# An antibody Fv against 8-oxo-dGTP diphosphatase

The target is 8-oxo-dGTP diphosphatase from Moraxellaceae.

Target sequence: MSVISVVAAVIKHDDKYLCAQRKRSKFEYLSYKFEFPGGKVESNETHEQALHREILEELDAHIEIVSILKKIEHQYPDFKVHITFYRCSIYEKESIKKVEHNNLSWLTKQELHELDWAEADIPIIRLL

Starting Fv, numbered sequentially along each chain: VH: QVQLQESGPGLVKPSQTLSLTCSFSGFPFNTLSVGVGWIRQPSGKGLEWLAYIKVNDEKHYNPSLKSRLTISKDTSKNQVSLKITSVTAADTAVYFCARLHNNIILYWGQGTLVTVSS VL: DIQMTQSTSSLSASVGDRVTITCRASQRVSFMLAWYQQKPGKAVKLLIYYIRRLFSGVPSRFSGSGSGTDYTLTISSLQQEDFATYFCQQGLGDPITFGQGTKLEIK

Structure prediction before any mutation:
């Protein structure tokens, strides 16, 4: 069973959080689920470099990585994931573009609980 | 609004320790993405990165100079300092303080000339 | 170390010309490529970061591009204030490294 190292950005602006809906996935438990944007760490980069790269690729955006929020280990049916979640801010909220996701939404802390989150992301909601 | 101001000795004798201080304002130094550091430029020559420090005290040094460099910070004063030991004439340069984001230099100070001469 | 090479040390051009300045990395640097402008007596300025992104306050006549290990800075219509030395920089690895610089002289 493979283990995947992932970084994710909890982007906050004006007391709202950026939530990204995944597109259709071959893994039904991830298909159309909401997540904090991010991706896999590649072999020749640090976690912070991976996060900056993924956010540039997925959102065409420049973020500020503030701090580590939480490290999560989660076992999905087909793979295990180690996710490092970072608290992030953004300089220009309007610069964000939907490049790889089905939908992007800015939601308040209270509104987060109404979304259908990917299971590994659920513990993060309670920390915000 | 971003300001970076270098302070240094102007003249240093060979074999002594060169000490530089950068006083900065106009940006928070409280996130993992931000670094403050030093680049130098000998007269008529290219740019050489020396070091930077992050808020969590993570330090990055140019490997070719690491044995002679010490970078430190005083976050309460918004200051970052660099020491270079055992200086020679080759260390004569303009020294720039720099504000970095993800290894890209966003803002540079005006620079301060340091001359190493007997 | 990742070496950055600017093979042209100086260029002469006239106001209104399109100018390109090139930079080659000794290996791929991902998105971690920036361009800087240095004028005598002035602070160094960031122009372009992440290969192609224009820094705040930089005129739109400046642009960046690149593929593989080859990167370019373009000035679409040269102005008198653009005479300066231009440096490329990679930020993927430590040490951070710069090209040797290309001095742009206006005729």
């Amino acid at each position: 069973m493979s283990v995947i190292s992932v970084v994710a950005a909890v982007i906050k602006h004006d007391d709202k959080y950026l939530c990204a809906q995944r597109k259709r996935s071959k893994f039904e438990y991830l298909s159309y689920k909401f997540e904090f944007p991010g991706g896999k760490v590649e072999s020749n980069e640090t976690h912070e470099q991976a996060l900056h790269r993924e956010i540039l690729e997925e959102l065409d955006a420049h973020i500020e990585i503030v701090s580590i929020l939480k490290k999560i280990e989660h076992q999905y049916p087909d793979f295990k994931v180690h996710i490092t979640f970072y608290r992030c801010s953004i300089y220009e909220k309007e610069s964000i573009k939907k490049v790889e996701h089905n939908n992007l939404s800015w939601l308040t802390k209270q509104e987060l609980h109404e979304l259908d989150w990917a299971e590994a992301d659920i513990p993060i909601i309670r920390l915000l | 609004q971003v300001q970076l101001q270098e302070s240094g000795p102007g003249l240093v004798k060979p074999s002594q320790t060169l000490s530089l201080t950068c006083s900065f304002s106009g940006f928070p130094f409280n996130t993992l993405s931000v670094g403050v550091g030093w680049i130098r430029q000998p007269s008529g020559k290219g740019l050489e990165w020396l070091a930077y420090i992050k808020v969590n005290d993570e330090k990055h040094y140019n490997p070719s100079l690491k044995s002679r460099l010490t970078i430190s910070k005083d976050t309460s004063k918004n200051q970052v300092s660099l020491k270079i030991t055992s200086v020679t004439a080759a260390d004569t340069a303009v020294y720039f303080c720099a504000r970095l984001h993800n290894n890209i230099i966003l803002y540079w100070g005006q620079g301060t000339l340091v001359t190493v001469s007997s | 170390d990742i070496q950055m090479t600017q093979s042209t040390s100086s260029l002469s051009a006239s106001v209104g010309d399109r100018v390109t300045i090139t930079c080659r990395a000794s290996q791929r640097v991902s998105f971690m490529l920036a361009w800087y402008q240095q004028k005598p007596g002035k602070a160094v300025k960031l122009l372009i970061y992440y290969i192609r992104r224009l820094f705040s306050g930089v005129p739109s006549r400046f642009s960046g591009s690149g593929s593989g290990t080859d990167y370019t800075l373009t000035i679409s219509s040269l102005q008198q204030e653009d005479f300066a030395t231009y440096f490329c920089q990679q930020g993927l690895g430590d040490p951070i490294t710069f090209g040797q610089g290309t001095k742009l002289e206006i005729k």

Every structure and binding outcome described here is predicted by computation rather than measured.

## The VH loops and the target strand

The first variant carries VH N30W, which on this prediction would make binding weaker. In CDR-H1, N30 only grazes target V66, and tryptophan does the same. The larger ring gains nothing, though the contacts do not explain the loss. The starting Fv remains the working design.

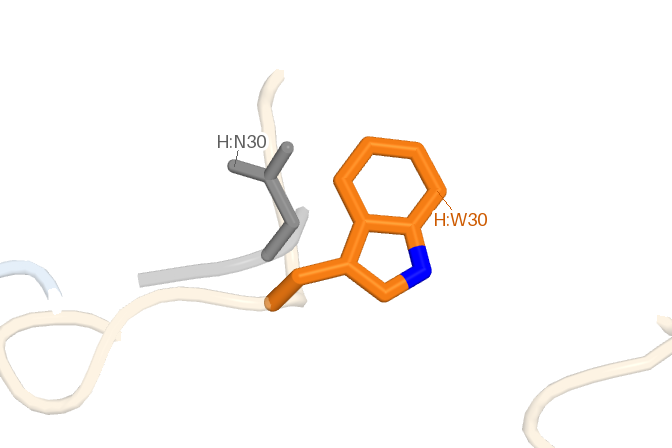
VH N30W, with the old side chain gray and the new one orange; target residues, blue in close-ups, are too distant to appear here. These views use one predicted model apiece and draw its polar contacts as dashes; the text follows the consensus of the predictions, so the two can differ.

Consider VH L32K. Relative to the working design, predicted affinity is greatly lowered. L32 forms backbone-to-backbone hydrogen bonds with target I65 and V66, while its side chain rests against target V66, S67 and Y86. With lysine, the Fv cannot be placed reliably. Lysine has the same backbone groups, so the likely problem is a charge on a largely nonpolar patch.

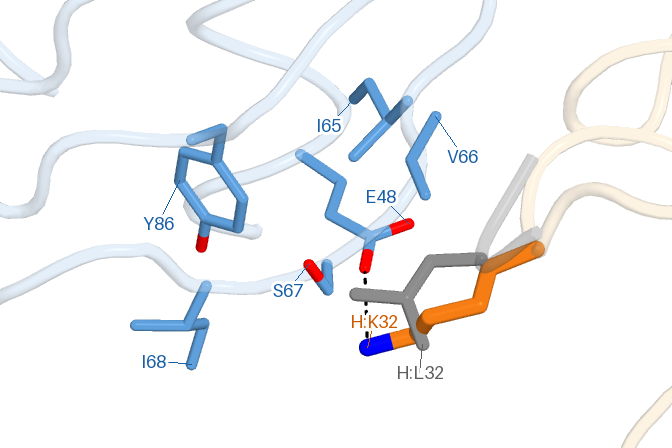
VH L32K beside target I65, V66, S67 and Y86.

The binder is next changed by VH S33T, V34H and H101S, and what follows for predicted binding is severe impairment. S33 hydrogen-bonds to the backbone of target I65, and V34 brushes target E64. In CDR-H3, H101 lies against target H62 and hydrogen-bonds to it, to E64 and to the I63 backbone. The variant has no dependable bound arrangement. Crowding beside the strand and the short reach of serine are both plausible causes.

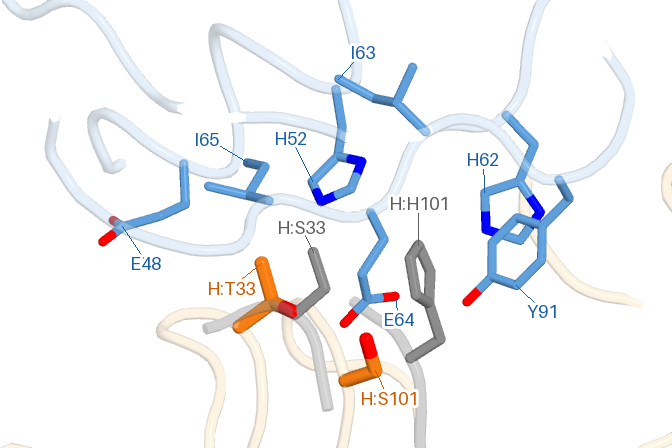
VH S33T and H101S near target H62, I63, E64 and I65.

On this prediction, VH T31V and S33K with VL F31N would make binding much weaker. VH T31 hydrogen-bonds to target E64 and contacts V66, while VL F31 covers target R53, L56 and E57. The new contacts are uncertain, but each substitution has a possible cost: valine lacks the hydroxyl, lysine needs more room than serine, and asparagine gives up the aromatic surface.

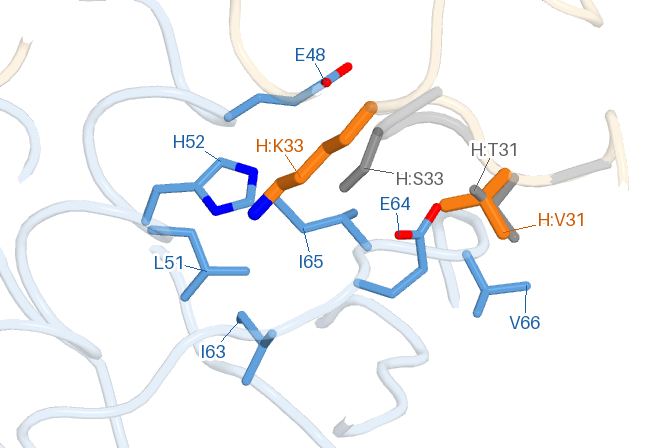
VH S33K and T31V, laid onto the earlier design's pose, near target H52, E64, I65 and V66.

Consider VH S33H with H101T. Predicted affinity falls sharply, and no trustworthy pose emerges. Both original residues hydrogen-bond to the target stretch from H62 to I65. Every variant that enlarges VH S33 fares badly, which suggests a tight space, but none changes that residue alone.

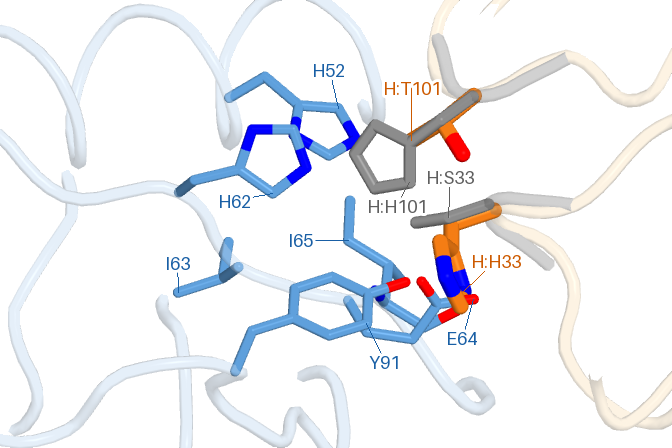
VH S33H and H101T, laid onto the earlier design's pose, near target H52, H62, E64 and I65.

## CDR-H2 and target E48

The binder is changed by VH K54R, with essentially no net effect on predicted binding. Lysine forms a salt bridge with target E48, and arginine preserves it, so either positive side chain seems adequate. VL F31 also gains contact with target H52, without evident benefit. The working design keeps K54.

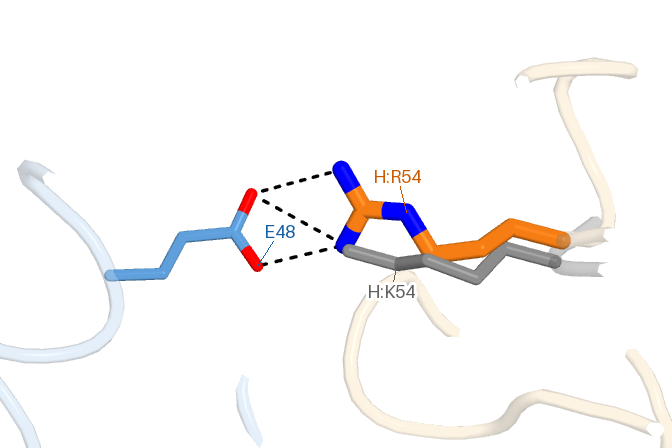
VH K54R with target E48.

## CDR-L2 and the end of the target helix

On this prediction, VL Y50L would weaken binding. The tyrosine leans on target L56, whereas the leucine variant cannot be positioned with confidence. Hydrophobic character alone appears insufficient; the ring's reach or flat shape may matter.

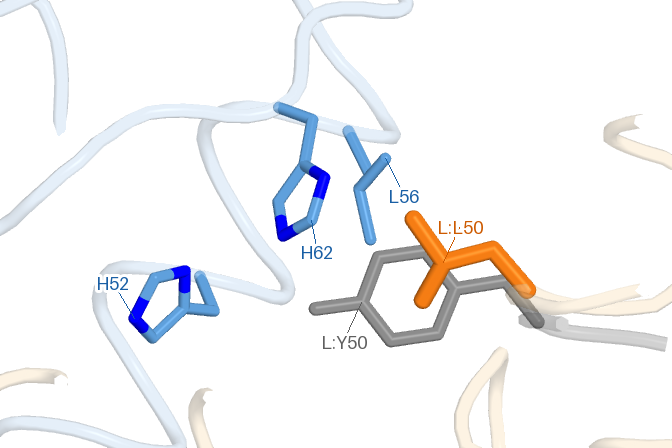
VL Y50L near target H52, L56 and H62.

Consider VL Y50G. Predicted affinity is greatly lowered, again with an uncertain pose. Glycine removes the side chain that meets target L56 and makes the loop more flexible. The order of tyrosine, then leucine, then glycine fits a need for a broad packing surface.

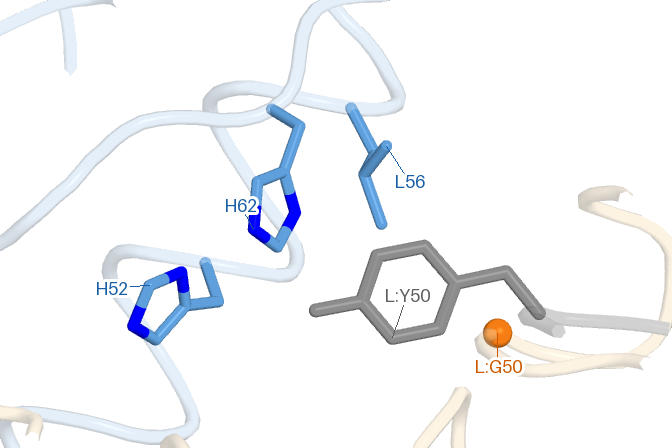
VL Y50G near target H52, L56 and H62.

The binder is changed by VL R53Y, and a large predicted enhancement follows. Arginine contacts target L56, forms a salt bridge with target D60 and hydrogen-bonds to its backbone. Tyrosine keeps the L56 contact, hydrogen-bonds to D60 and adds packing against target H62. An aromatic fit may be worth more here than an exposed charge pair, which competes with water.

Other contacts shift and may contribute. VL F31 reaches target H52, VL L92 meets target E45, and the backbone hydrogen bond to target Q49 passes from VL L92 to G93. This variant becomes the working design.

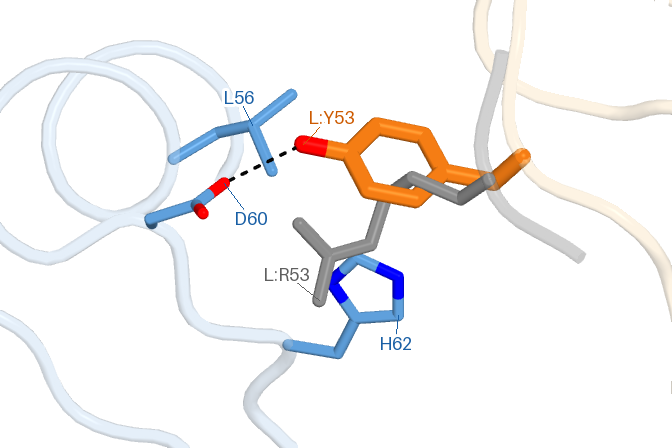
VL R53Y with target L56, D60 and H62.

## Across the strand and helix

On this prediction, VH K54L and H101P with VL Y53K would make binding far weaker. No reliable complex is obtained. Leucine cannot form the salt bridge to target E48, proline cannot replace histidine's hydrogen bond to target E64, and lysine lacks the ring that lies against target L56 and H62. Their separate costs are unknown.

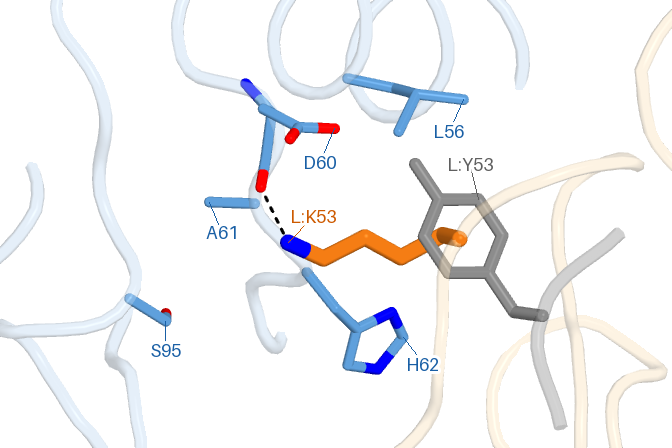
VL Y53K near target L56, D60 and H62.

Consider VH T31Q and L32W with VL G93N. Predicted affinity drops steeply, and the binding geometry is unresolved. VH T31 and L32 fit along target E64 to S67, where larger side chains could disturb the backbone pairing. VL G93 hydrogen-bonds to target Q49 through its backbone, perhaps in a conformation less comfortable for asparagine.

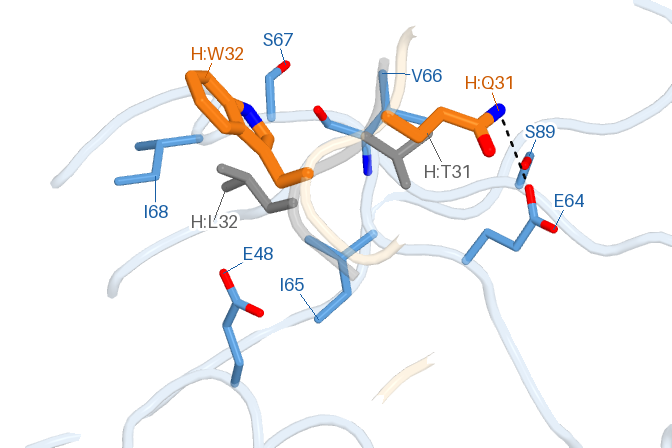
VH L32W and T31Q along target E64, I65, V66 and S67.

The binder is changed by VH L106D and VL F31Y, and predicted binding is enhanced. In the working design, VL F31 sits against target H52 and R53. Tyrosine contacts target R53 and L56 and hydrogen-bonds to the target Q49 backbone, combining ring packing with a polar anchor. VH position 106 has no steady target contact before or after. Tyrosine offers the more visible explanation, but its effect is not isolated. Both substitutions are carried forward.

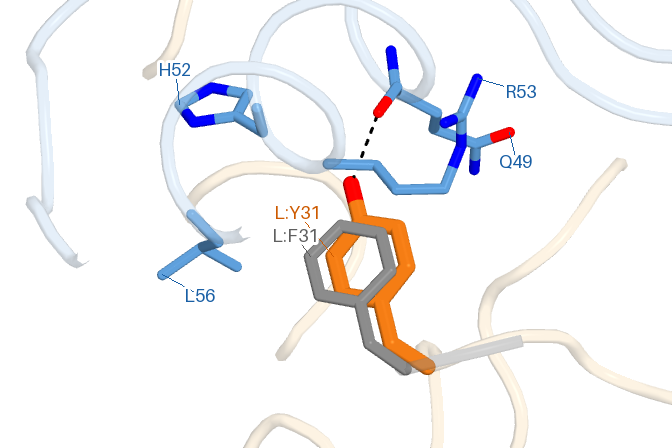
VL F31Y with target Q49, H52, R53 and L56.

## Around target H52, H62 and E64

On this prediction, VH H101F would make binding stronger. By this stage, histidine's only clear contact is a hydrogen bond to target E64. Phenylalanine trades it for packing against target H52 and E64, and VL L92 loses its backbone hydrogen bond to target Q49. Filling the space between helix and strand apparently outweighs those bonds. F101 joins the working design.

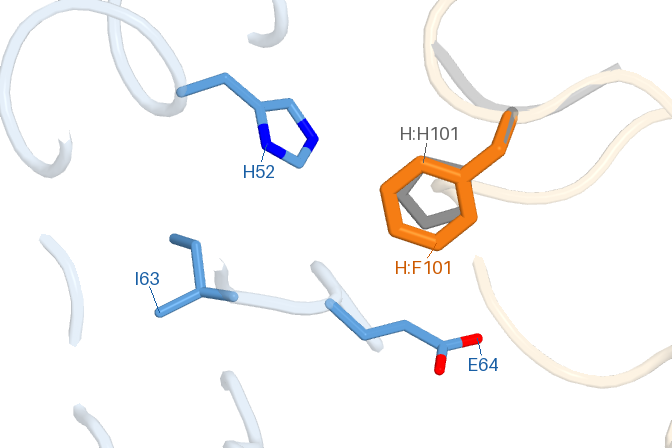
VH H101F with target H52, I63 and E64.

Consider VH V34Q. Relative to the working design, predicted affinity is lowered. Valine only skims target E64, whereas glutamine hydrogen-bonds to it. The new bond may fail to repay the cost of ordering a flexible polar side chain and stripping away its water.

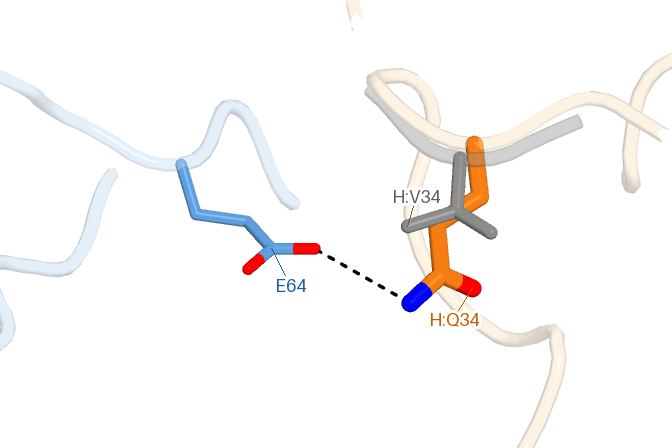
VH V34Q with target E64.

The binder is changed by VH N102Q with VL Y49T and Y53R, and predicted binding is heavily impaired. VH N102 rests on target H52, while the framework residue VL Y49 both contacts and hydrogen-bonds to target H62. The variant's placement is too uncertain to read. It removes both tyrosines that press on H62 and reverses an earlier gain, which plausibly explains much of the loss, though N102Q may contribute.

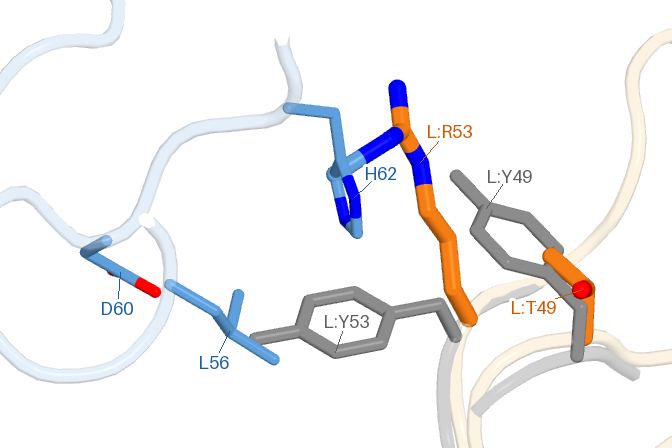
VL Y53R and Y49T near target L56, D60 and H62.

## The start of the target helix

On this prediction, VH V36I with VL M32L and P95T would strengthen binding. VL M32 scarcely reaches target Q49, while the branched leucine settles against it, and VL G93 regains its backbone hydrogen bond to Q49. The other two positions make no steady target contact in either form, but could influence loop shape. The credit cannot be divided, and all three substitutions enter the working design.

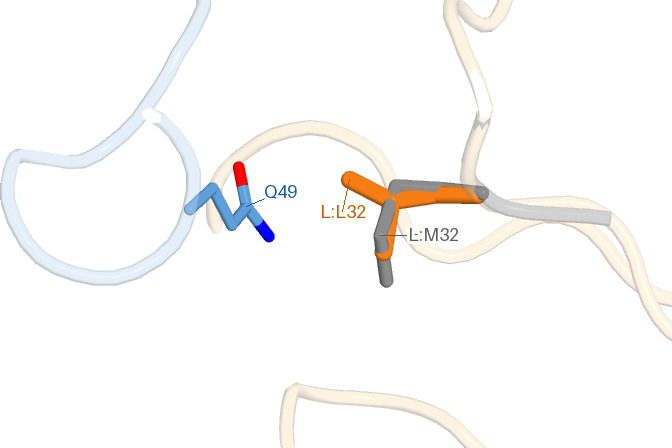
VL M32L with target Q49.

Consider VH N102L. Predicted affinity is lowered. Leucine keeps asparagine's contact with target H52 and adds target E48. VL Y50 gains contacts with target H52 and H62, VL G93 pairs with the target N44 backbone, and VH E58 no longer sits near the like charge of E48.

Against these gains, hydrogen bonds are lost between VH S33 and target H52 and between VL Y49 and target H62. Those losses, or a nonpolar group beside the E48 carboxylate, may outweigh the added packing. N102 stays.

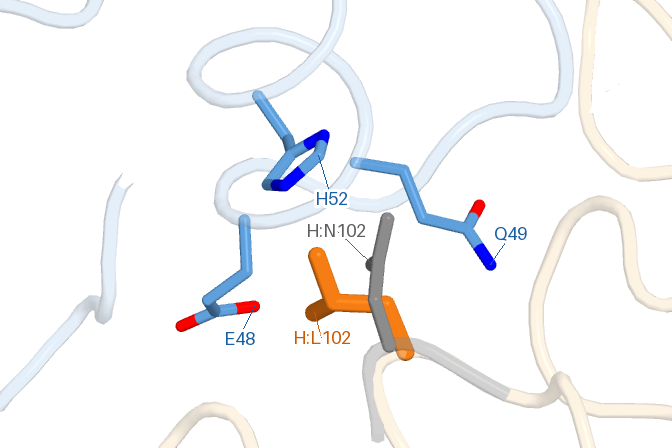
VH N102L with target E48, Q49 and H52.

## The whole interface

The best design overall carries VH V36I, H101F and L106D with VL F31Y, M32L, R53Y and P95T. It is predicted to bind far better than the starting Fv, and its interface is modelled with confidence.

Final sequence: VH: QVQLQESGPGLVKPSQTLSLTCSFSGFPFNTLSVGIGWIRQPSGKGLEWLAYIKVNDEKHYNPSLKSRLTISKDTSKNQVSLKITSVTAADTAVYFCARLFNNIIDYWGQGTLVTVSS VL: DIQMTQSTSSLSASVGDRVTITCRASQRVSYLLAWYQQKPGKAVKLLIYYIRYLFSGVPSRFSGSGSGTDYTLTISSLQQEDFATYFCQQGLGDTITFGQGTKLEIK

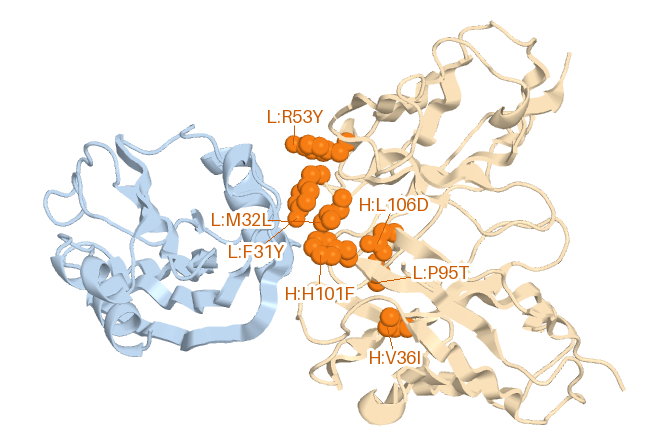
The final complex, with the target pale blue, the binder pale orange and side chains that differ from the start as orange spheres.

Along the target strand from E64 to S67, the predictions favor backbone pairing by CDR-H1, with a hydrophobic leucine at VH 32. Small hydroxyl-bearing residues at VH 31 and 33 also appear worth keeping, although that evidence comes from combined substitutions. At VH 54, either lysine or arginine suits target E48.

Over the target helix and neighbouring H62, they favor aromatic side chains: phenylalanine at VH 101 and tyrosine at VL 50 and 53, with less direct support for tyrosine at VL 31 and 49. Target Q49 is met by leucine at VL 32 and by the CDR-L3 backbone.

They argue against lysine at VH 32, tryptophan at VH 30, smaller nonaromatic residues at VL 50, and probably extra bulk at VH 31 to 33. They also disfavor glutamine at VH 34 and leucine at VH 102, where added contacts come with weaker predicted binding.